Student: What is the target, and where does the binder sit on it?

Tutor: It is a DUF2249 domain-containing protein from Pseudomonadota, possibly just one domain. The binder, a nanobody, covers a helix and an adjacent strand. All structures and outcomes here are model predictions, untested by experiment.

Student: Here are the sequences, each numbered sequentially, without an antibody scheme.

Target: MDADIVIDARGLEPPEPMVRTMAALEQLGDAQKLLVLLPREPYPLYRALEINGFSWQTECRPDGTVEVLIRHQPQ

Starting nanobody: EVQLLESGGGEVQPGGSLRLSCAASGFTISDYGMSWYRQAPGKQREWVSYISKSGSTFYAESVKGRFTISRDNAKNTLYLQMSSLRAEDTAVYYCAKYVFRLGAVYSGDDALVWGQGTLVTVKP

The two are predicted to dock like this:
Amino acid sequence: MDADIVIDARGLEPPEPMVRTMAALEQLGDAQKLLVLLPREPYPLYRALEINGFSWQTECRPDGTVEVLIRHQPQ
Amino acid sequence: EVQLLESGGGEVQPGGSLRLSCAASGFTISDYGMSWYRQAPGKQREWVSYISKSGSTFYAESVKGRFTISRDNAKNTLYLQMSSLRAEDTAVYYCAKYVFRLGAVYSGDDALVWGQGTLVTVKP
């Protein structure tokens, strides 16, 4: 996936992956994309993204890495 | 230049309380989410607490209910109020700001700027 900032959160214990993601999203420009790498699908993050005005798409790599590409919702 | 200066550490008995301060310069703390981290002797640095730009607070499970993160925007200062301290809380405590550059990949502590730290010792 094509992204402007990438966070590899696969080594972090919850809830730190969510914290790192939200910190990056606070600095993400309207036309920019954030890619977060995770060891499993982050359902709690999806609720936070929806509430805070972000959309995302998720893909799973063959090695099991979950890729979540995040951007601001269209206005 | 971004600078962070932690203070307020010291020795305390189990069950005691301390308030840590982090004086920030070179940026306005209310414009960014900020965290506290800690590092015990011989261990990796671990995340403790986060306050978002909007003021939402998050805590590591090990400190939830005992620690409170807050900030004073007029003084450009971040705080960590610690209570019910335990021997396991002994560590150097750091405040941290997140920095993200376009085109970069971050893992571990790569996105963090932090200060010198302040030592908290909880007696056995």
């Amino acid at each position: 996936m094509d992204a402007d900032i990438v966070i590899d959160a696969r080594g972090l214990e919850p809830p730190e992956p969510m914290v790192r993601t939200m910190a990056a999203l606070e600095q993400l420009g309207d036309a920019q994309k954030l890619l977060v790498l995770l060891p499993r699908e982050p359902y709690p993050l999806y609720r936070a993204l929806e509430i805070n005005g972000f959309s995302w798409q998720t893909e799973c790599r063959p090695d099991g890495t979950v890729e979540v590409l995040i951007r601001h919702q269209p206005q | 230049e971004v600078q962070l200066l932690e203070s307020g550490g010291g020795e305390v008995q189990p069950g005691g309380s301390l308030r840590l301060s982090c004086a920030a310069s070179g940026f306005t703390i209310s414009d960014y989410g900020m965290s506290w981290y800690r590092q015990a002797p011989g261990k990796q640095r671990e995340w403790v607490s986060y306050i978002s730009k909007s003021g939402s607070t998050f805590y590591a499970e090990s400190v939830k209910g005992r620690f409170t993160i807050s900030r004073d925007n007029a003084k450009n200062t971040l705080y960590l109020q610690m209570s019910s301290l335990r021997a396991e809380d002994t560590a150097v405590y750091y405040c941290a700001k997140y920095v993200f550059r376009l085109g970069a990949v971050y893992s571990g502590d790569d996105a963090l700027v932090w200060g010198q730290g302040t030592l908290v010792t909880v007696k056995p």

How do they meet?

Tutor: Binder CDR3 residues G103, A104 and Y106 pair backbone to backbone with target D4, V6 and D8. Binder F100 lies between that strand and the helix, while Y37, W47, Y50 and Y98 line the helix.

Student: What does V105F+Y106L do?

Tutor: The pair is expected to enhance affinity. Binder V105 touches only target V6, whereas phenylalanine also reaches D8 and L37, plausibly covering more of the sheet. L106 retains tyrosine's contact with target I5 and its backbone bonds. This variant alone cannot divide the credit, but both edits carry forward into the parent sequence, the best design so far.

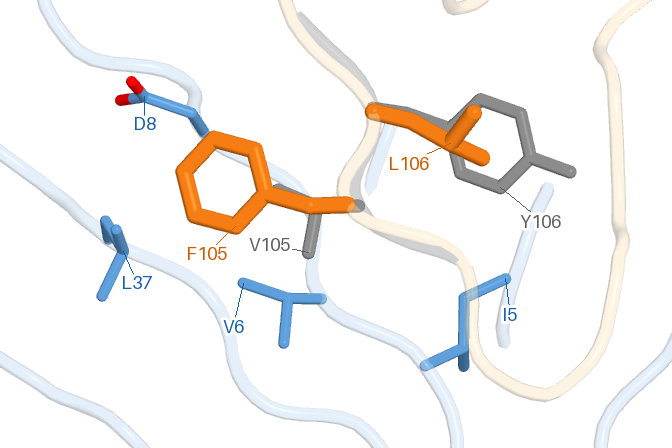
V105F+Y106L beside target I5, V6, D8 and L37, with old side chains gray, new ones orange and target residues blue. These views use one predicted model apiece and draw its polar contacts as dashes; a bond that most other predictions lack is treated as absent in the text.

Student: And A111L, further along CDR3?

Tutor: It ranks far worse than the parent sequence. Alanine only grazes target R20, while leucine presses against I7 and R20. Despite the added contact, its bulk may crowd an arginine that hydrogen-bonds to the binder.

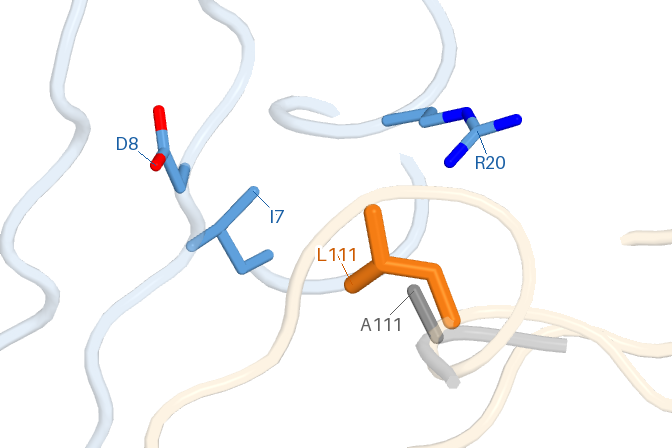
A111L near target I7, D8 and R20.

Student: What about F100S+F105K?

Tutor: This is expected to reduce affinity sharply. In the parent sequence, F100 contacts target I5, A24, Q27 and L28, and F105 covers the sheet. The variant cannot be placed reliably, so its contacts are unknown. Trading two hydrophobic rings for polar groups is a likely cause, though neither edit is isolated.

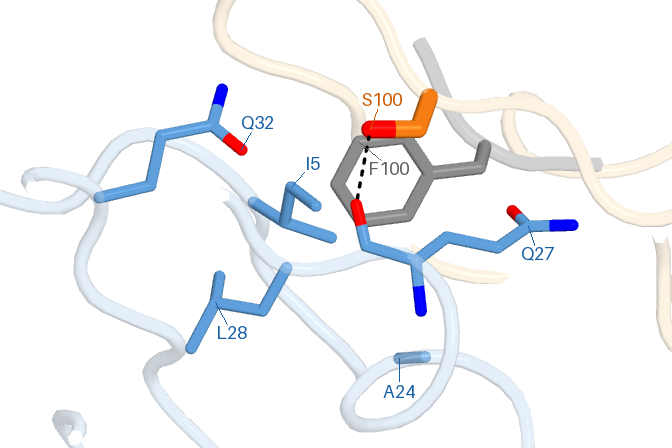
F100S with target I5, A24, Q27 and L28.

Student: How does A104G+L106I fare?

Tutor: It ranks worse. Both positions keep their backbone bonds to the target strand, but isoleucine loses leucine's contact with target I5. That loss, glycine's added flexibility, or both could be responsible.

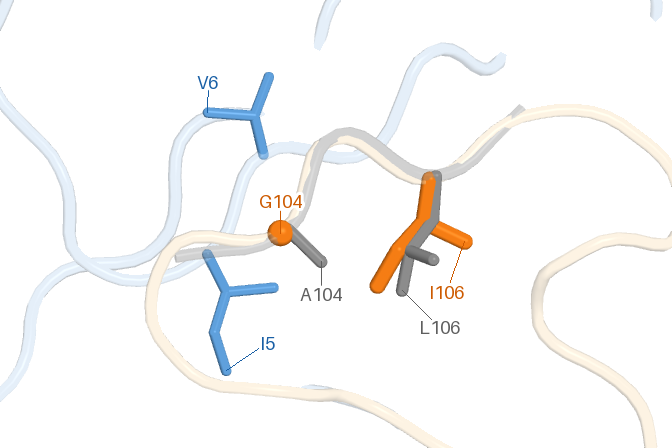
A104G+L106I alongside target I5 and V6.

Student: What happens with Y98F?

Tutor: A large drop in affinity is expected. This CDR3 tyrosine rests against target R20 and A23, and phenylalanine keeps only A23. The hydroxyl is the sole difference, so it may help seat the ring beside the charged arginine.

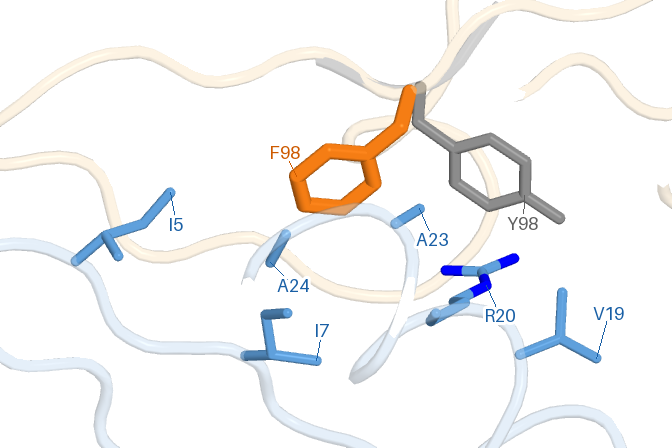
Y98F among target V19, R20, A23 and A24.

Student: And F105V, which restores the starting residue?

Tutor: The reversion ranks worse. Valine keeps target V6 but gives up D8 and L37. Binder A104 also loses its backbone bond to V6, and binder L102 shifts from target Q32 to D4. This isolates a benefit of F105, whose ring may steady the neighbouring loop.

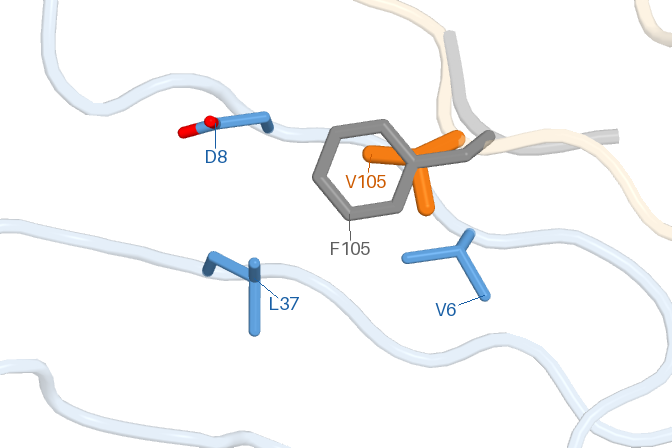
F105V over target V6, D8 and L37.

Student: What does L102A do?

Tutor: It is expected to reduce affinity. The CDR3 leucine leans on target Q32, in a loop, whereas alanine merely brushes D4, I5 and Q32. A methyl group seems too short to fill the space.

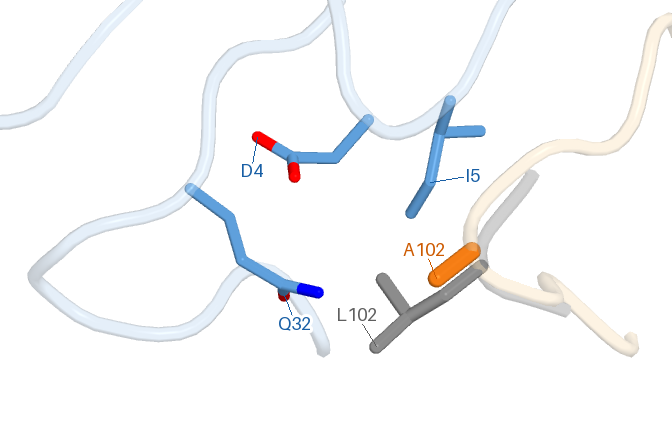
L102A near target D4, I5 and Q32.

Student: How about G108W?

Tutor: That variant ranks far worse. Tryptophan preserves this CDR3 position's backbone hydrogen bond to target R20 and adds packing against L12 and R20, but binder A104 loses its bond to target V6. Accommodating the ring may strain the strand pairing.

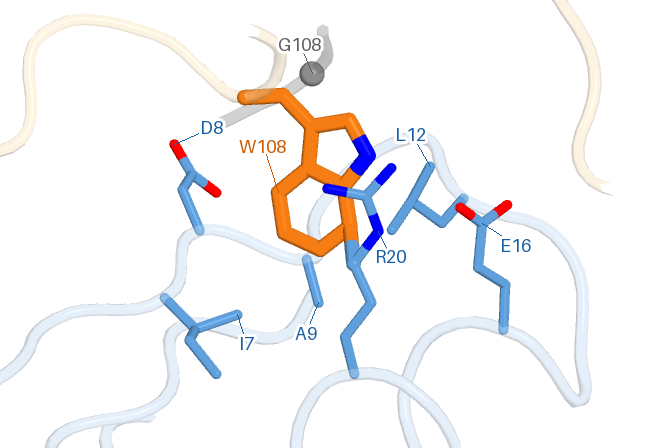
G108W with target I7, L12, E16 and R20.

Student: And A104M?

Tutor: It is expected to reduce affinity greatly. Methionine keeps alanine's backbone bond to target V6 and adds no packing of its own, while binder L102 gains contact with target D4. These contacts don't explain so large an effect.

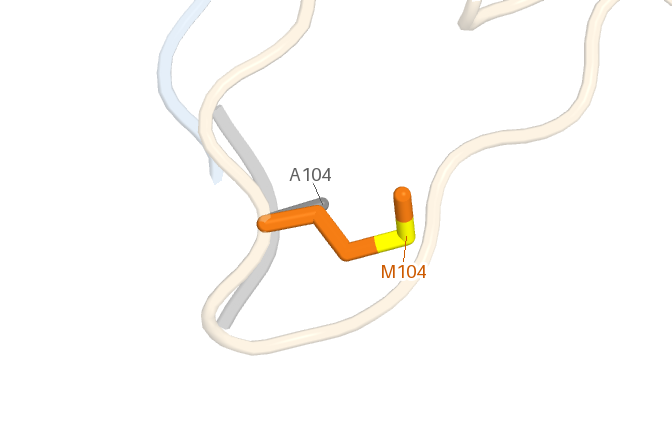
A104M, with no target residue close enough to draw.

Student: What comes of D31Q+F105V?

Tutor: The combination ranks worse. In CDR1, D31 has a backbone hydrogen bond to target Q27, while glutamine makes no lasting contact. Valine again loses target D8 and L37. Since F105V ranks worse alone, the effect of D31Q is uncertain.

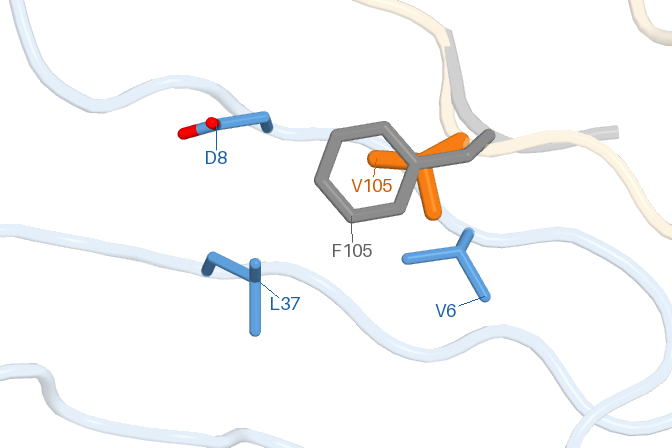
F105V beside target V6, D8 and L37.

Student: What about Y32E, also in CDR1?

Tutor: Reduced affinity is expected. Tyrosine lies against target Q27, but glutamate hardly reaches E26 or Q27. The ring's packing is gone, and a negative charge near target E26 may add repulsion.

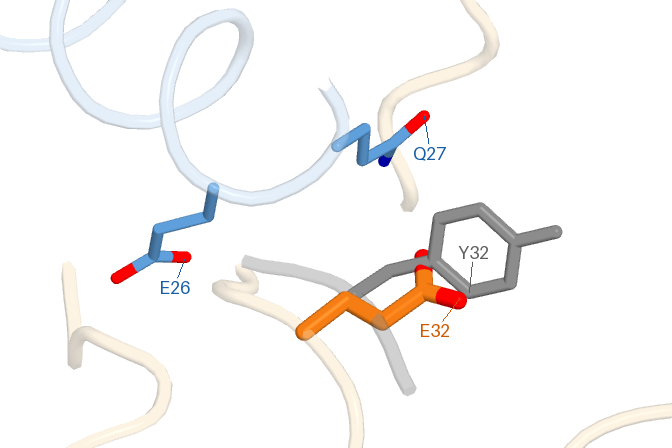
Y32E next to target E26 and Q27.

Student: How does F100V compare?

Tutor: It ranks far worse. Valine still meets target I5, A24 and Q27 but falls short of L28, and binder S107 loses contact with target D8. Hydrophobicity alone appears insufficient between strand and helix, where the ring's reach probably matters.

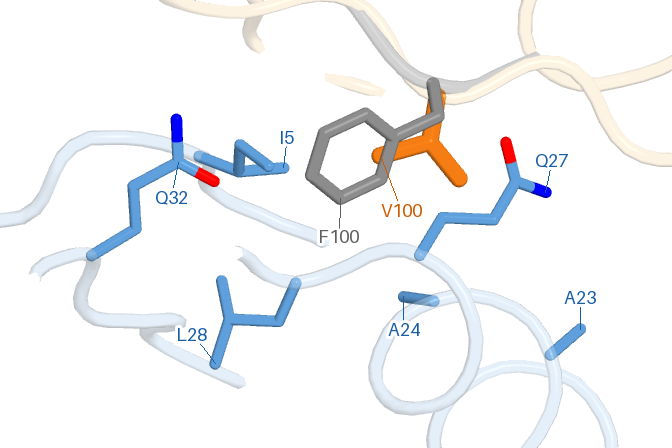
F100V among target I5, A24, Q27 and L28.

Student: And S35K?

Tutor: This edit is expected to reduce affinity substantially. The CDR1 serine only skims target V19, and with lysine no dependable arrangement of the complex emerges. A long, charged side chain may not fit against the helix.

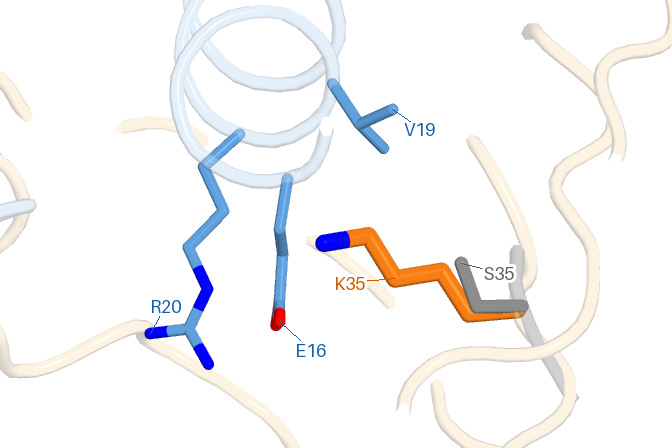
S35K laid onto the parent sequence's pose, near target E16, V19 and R20.

Student: What does L102F+F105I give?

Tutor: It ranks worse. Binder position 102 exchanges target Q32 for D4, and I105 keeps only target V6. The backbone bond from binder A104 disappears too. Isoleucine seems to share valine's limited reach, though either edit could contribute.

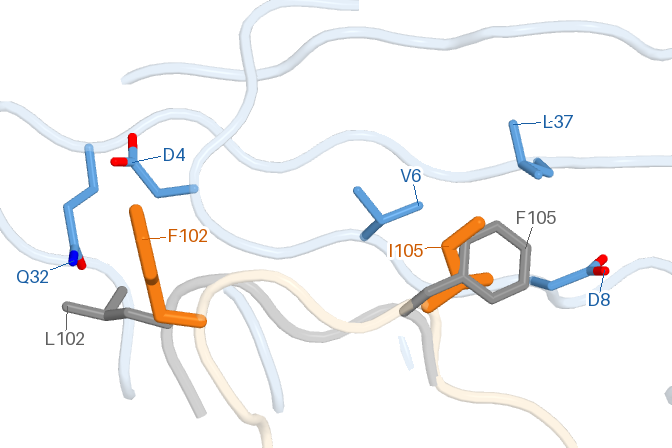
L102F+F105I with target D4, V6, D8, Q32 and L37.

Student: And L102Y alone?

Tutor: It is expected to reduce affinity. Like phenylalanine, tyrosine settles against target D4 instead of Q32, suggesting that a flat ring fits leucine's place poorly.

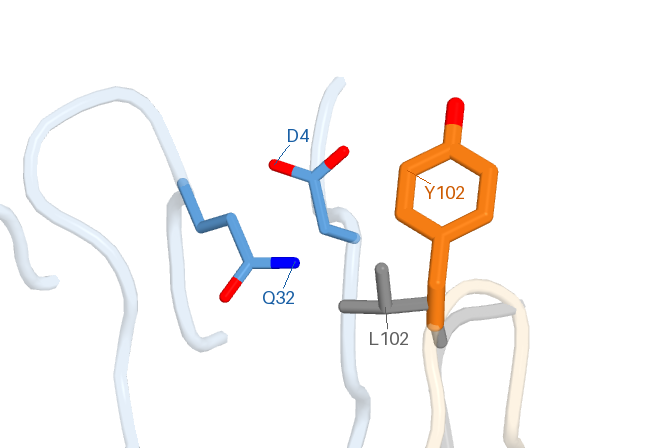
L102Y near target D4 and Q32.

Student: How about L102H+F105Y?

Tutor: This pair ranks worse. Histidine also moves from target Q32 to D4. Y105 retains target V6, D8 and L37 and adds a hydrogen bond to D8. The shift at 102 may outweigh that bond, but tyrosine's own effect cannot be separated.

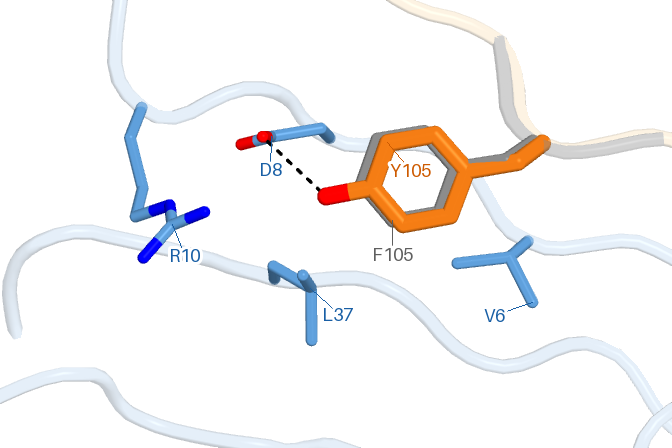
F105Y with target V6, D8, R10 and L37.

Student: What happens with L102I+G108A?

Tutor: A steep reduction in affinity is expected. Isoleucine keeps target Q32, and alanine keeps the backbone bond to target R20. Elsewhere, packing is lost between binder Y37 and target E16, and between binder S107 and target D8. Together with G108W, this suggests the loop needs glycine's small size or backbone freedom, although L102I may share the blame.

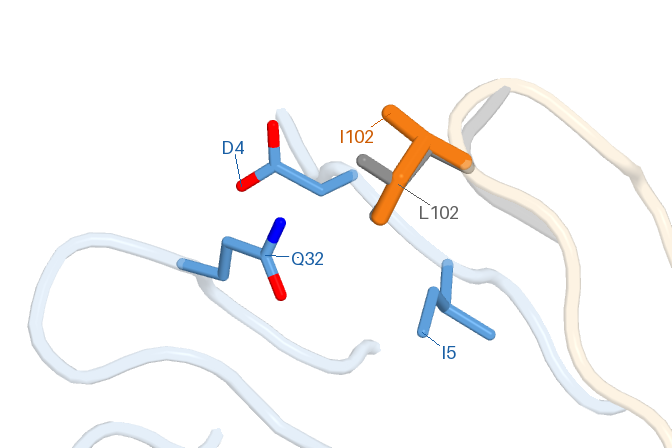
L102I beside target D4, I5 and Q32.

Student: And F58V, in CDR2?

Tutor: It ranks better and becomes the parent sequence. Before the edit, phenylalanine rests on target M22; valine only brushes P15 and V19, and binder Y50 loses its hydrogen bond to target E26. The contacts don't explain the gain, though a smaller residue might let the helix settle more comfortably.

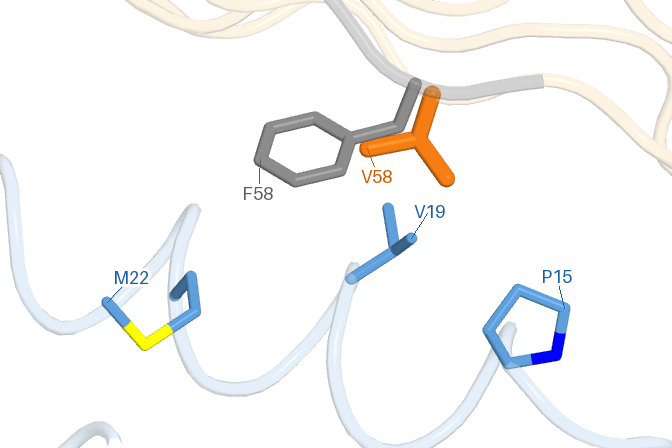
F58V near target P15, V19 and M22.

Student: Which design is best overall?

Tutor: The one carrying F58V+V105F+Y106L. It ranks far better than the start, and its interface is predicted with confidence.

Final nanobody: EVQLLESGGGEVQPGGSLRLSCAASGFTISDYGMSWYRQAPGKQREWVSYISKSGSTVYAESVKGRFTISRDNAKNTLYLQMSSLRAEDTAVYYCAKYVFRLGAFLSGDDALVWGQGTLVTVKP

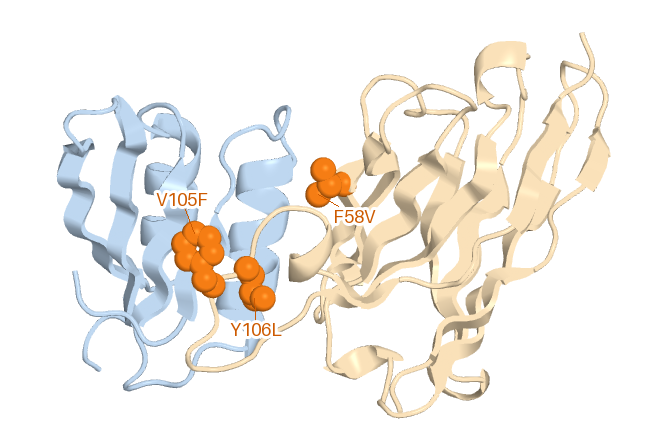
The final complex, with the target pale blue, the binder pale orange and the side chains changed by F58V+V105F+Y106L as orange spheres.

Student: So what does this target want from a binder?

Tutor: The predictions favor a CDR3 that pairs its backbone with target D4, V6 and D8, flanked by well-fitted hydrophobic side chains. On the binder, that means a large ring at 100 bridging strand and helix, phenylalanine at 105 across the sheet, and leucine at 102 against target Q32. Leucine at 106 maintains contact with target I5, though its separate benefit is unproven. Along the helix, they favor tyrosines at binder 32 and 98, and valine over phenylalanine at 58. Binder Y37, W47, Y50 and K53 also contact the helix, but no variant tests them.

They disfavor enlarging the binder's small S35, A104, G108 and A111, shrinking F100 or F105, and putting a ring at 102 or a charge at 32 or 35. Extra contact alone is a poor guide here, since several variants touch more of the target and still rank worse.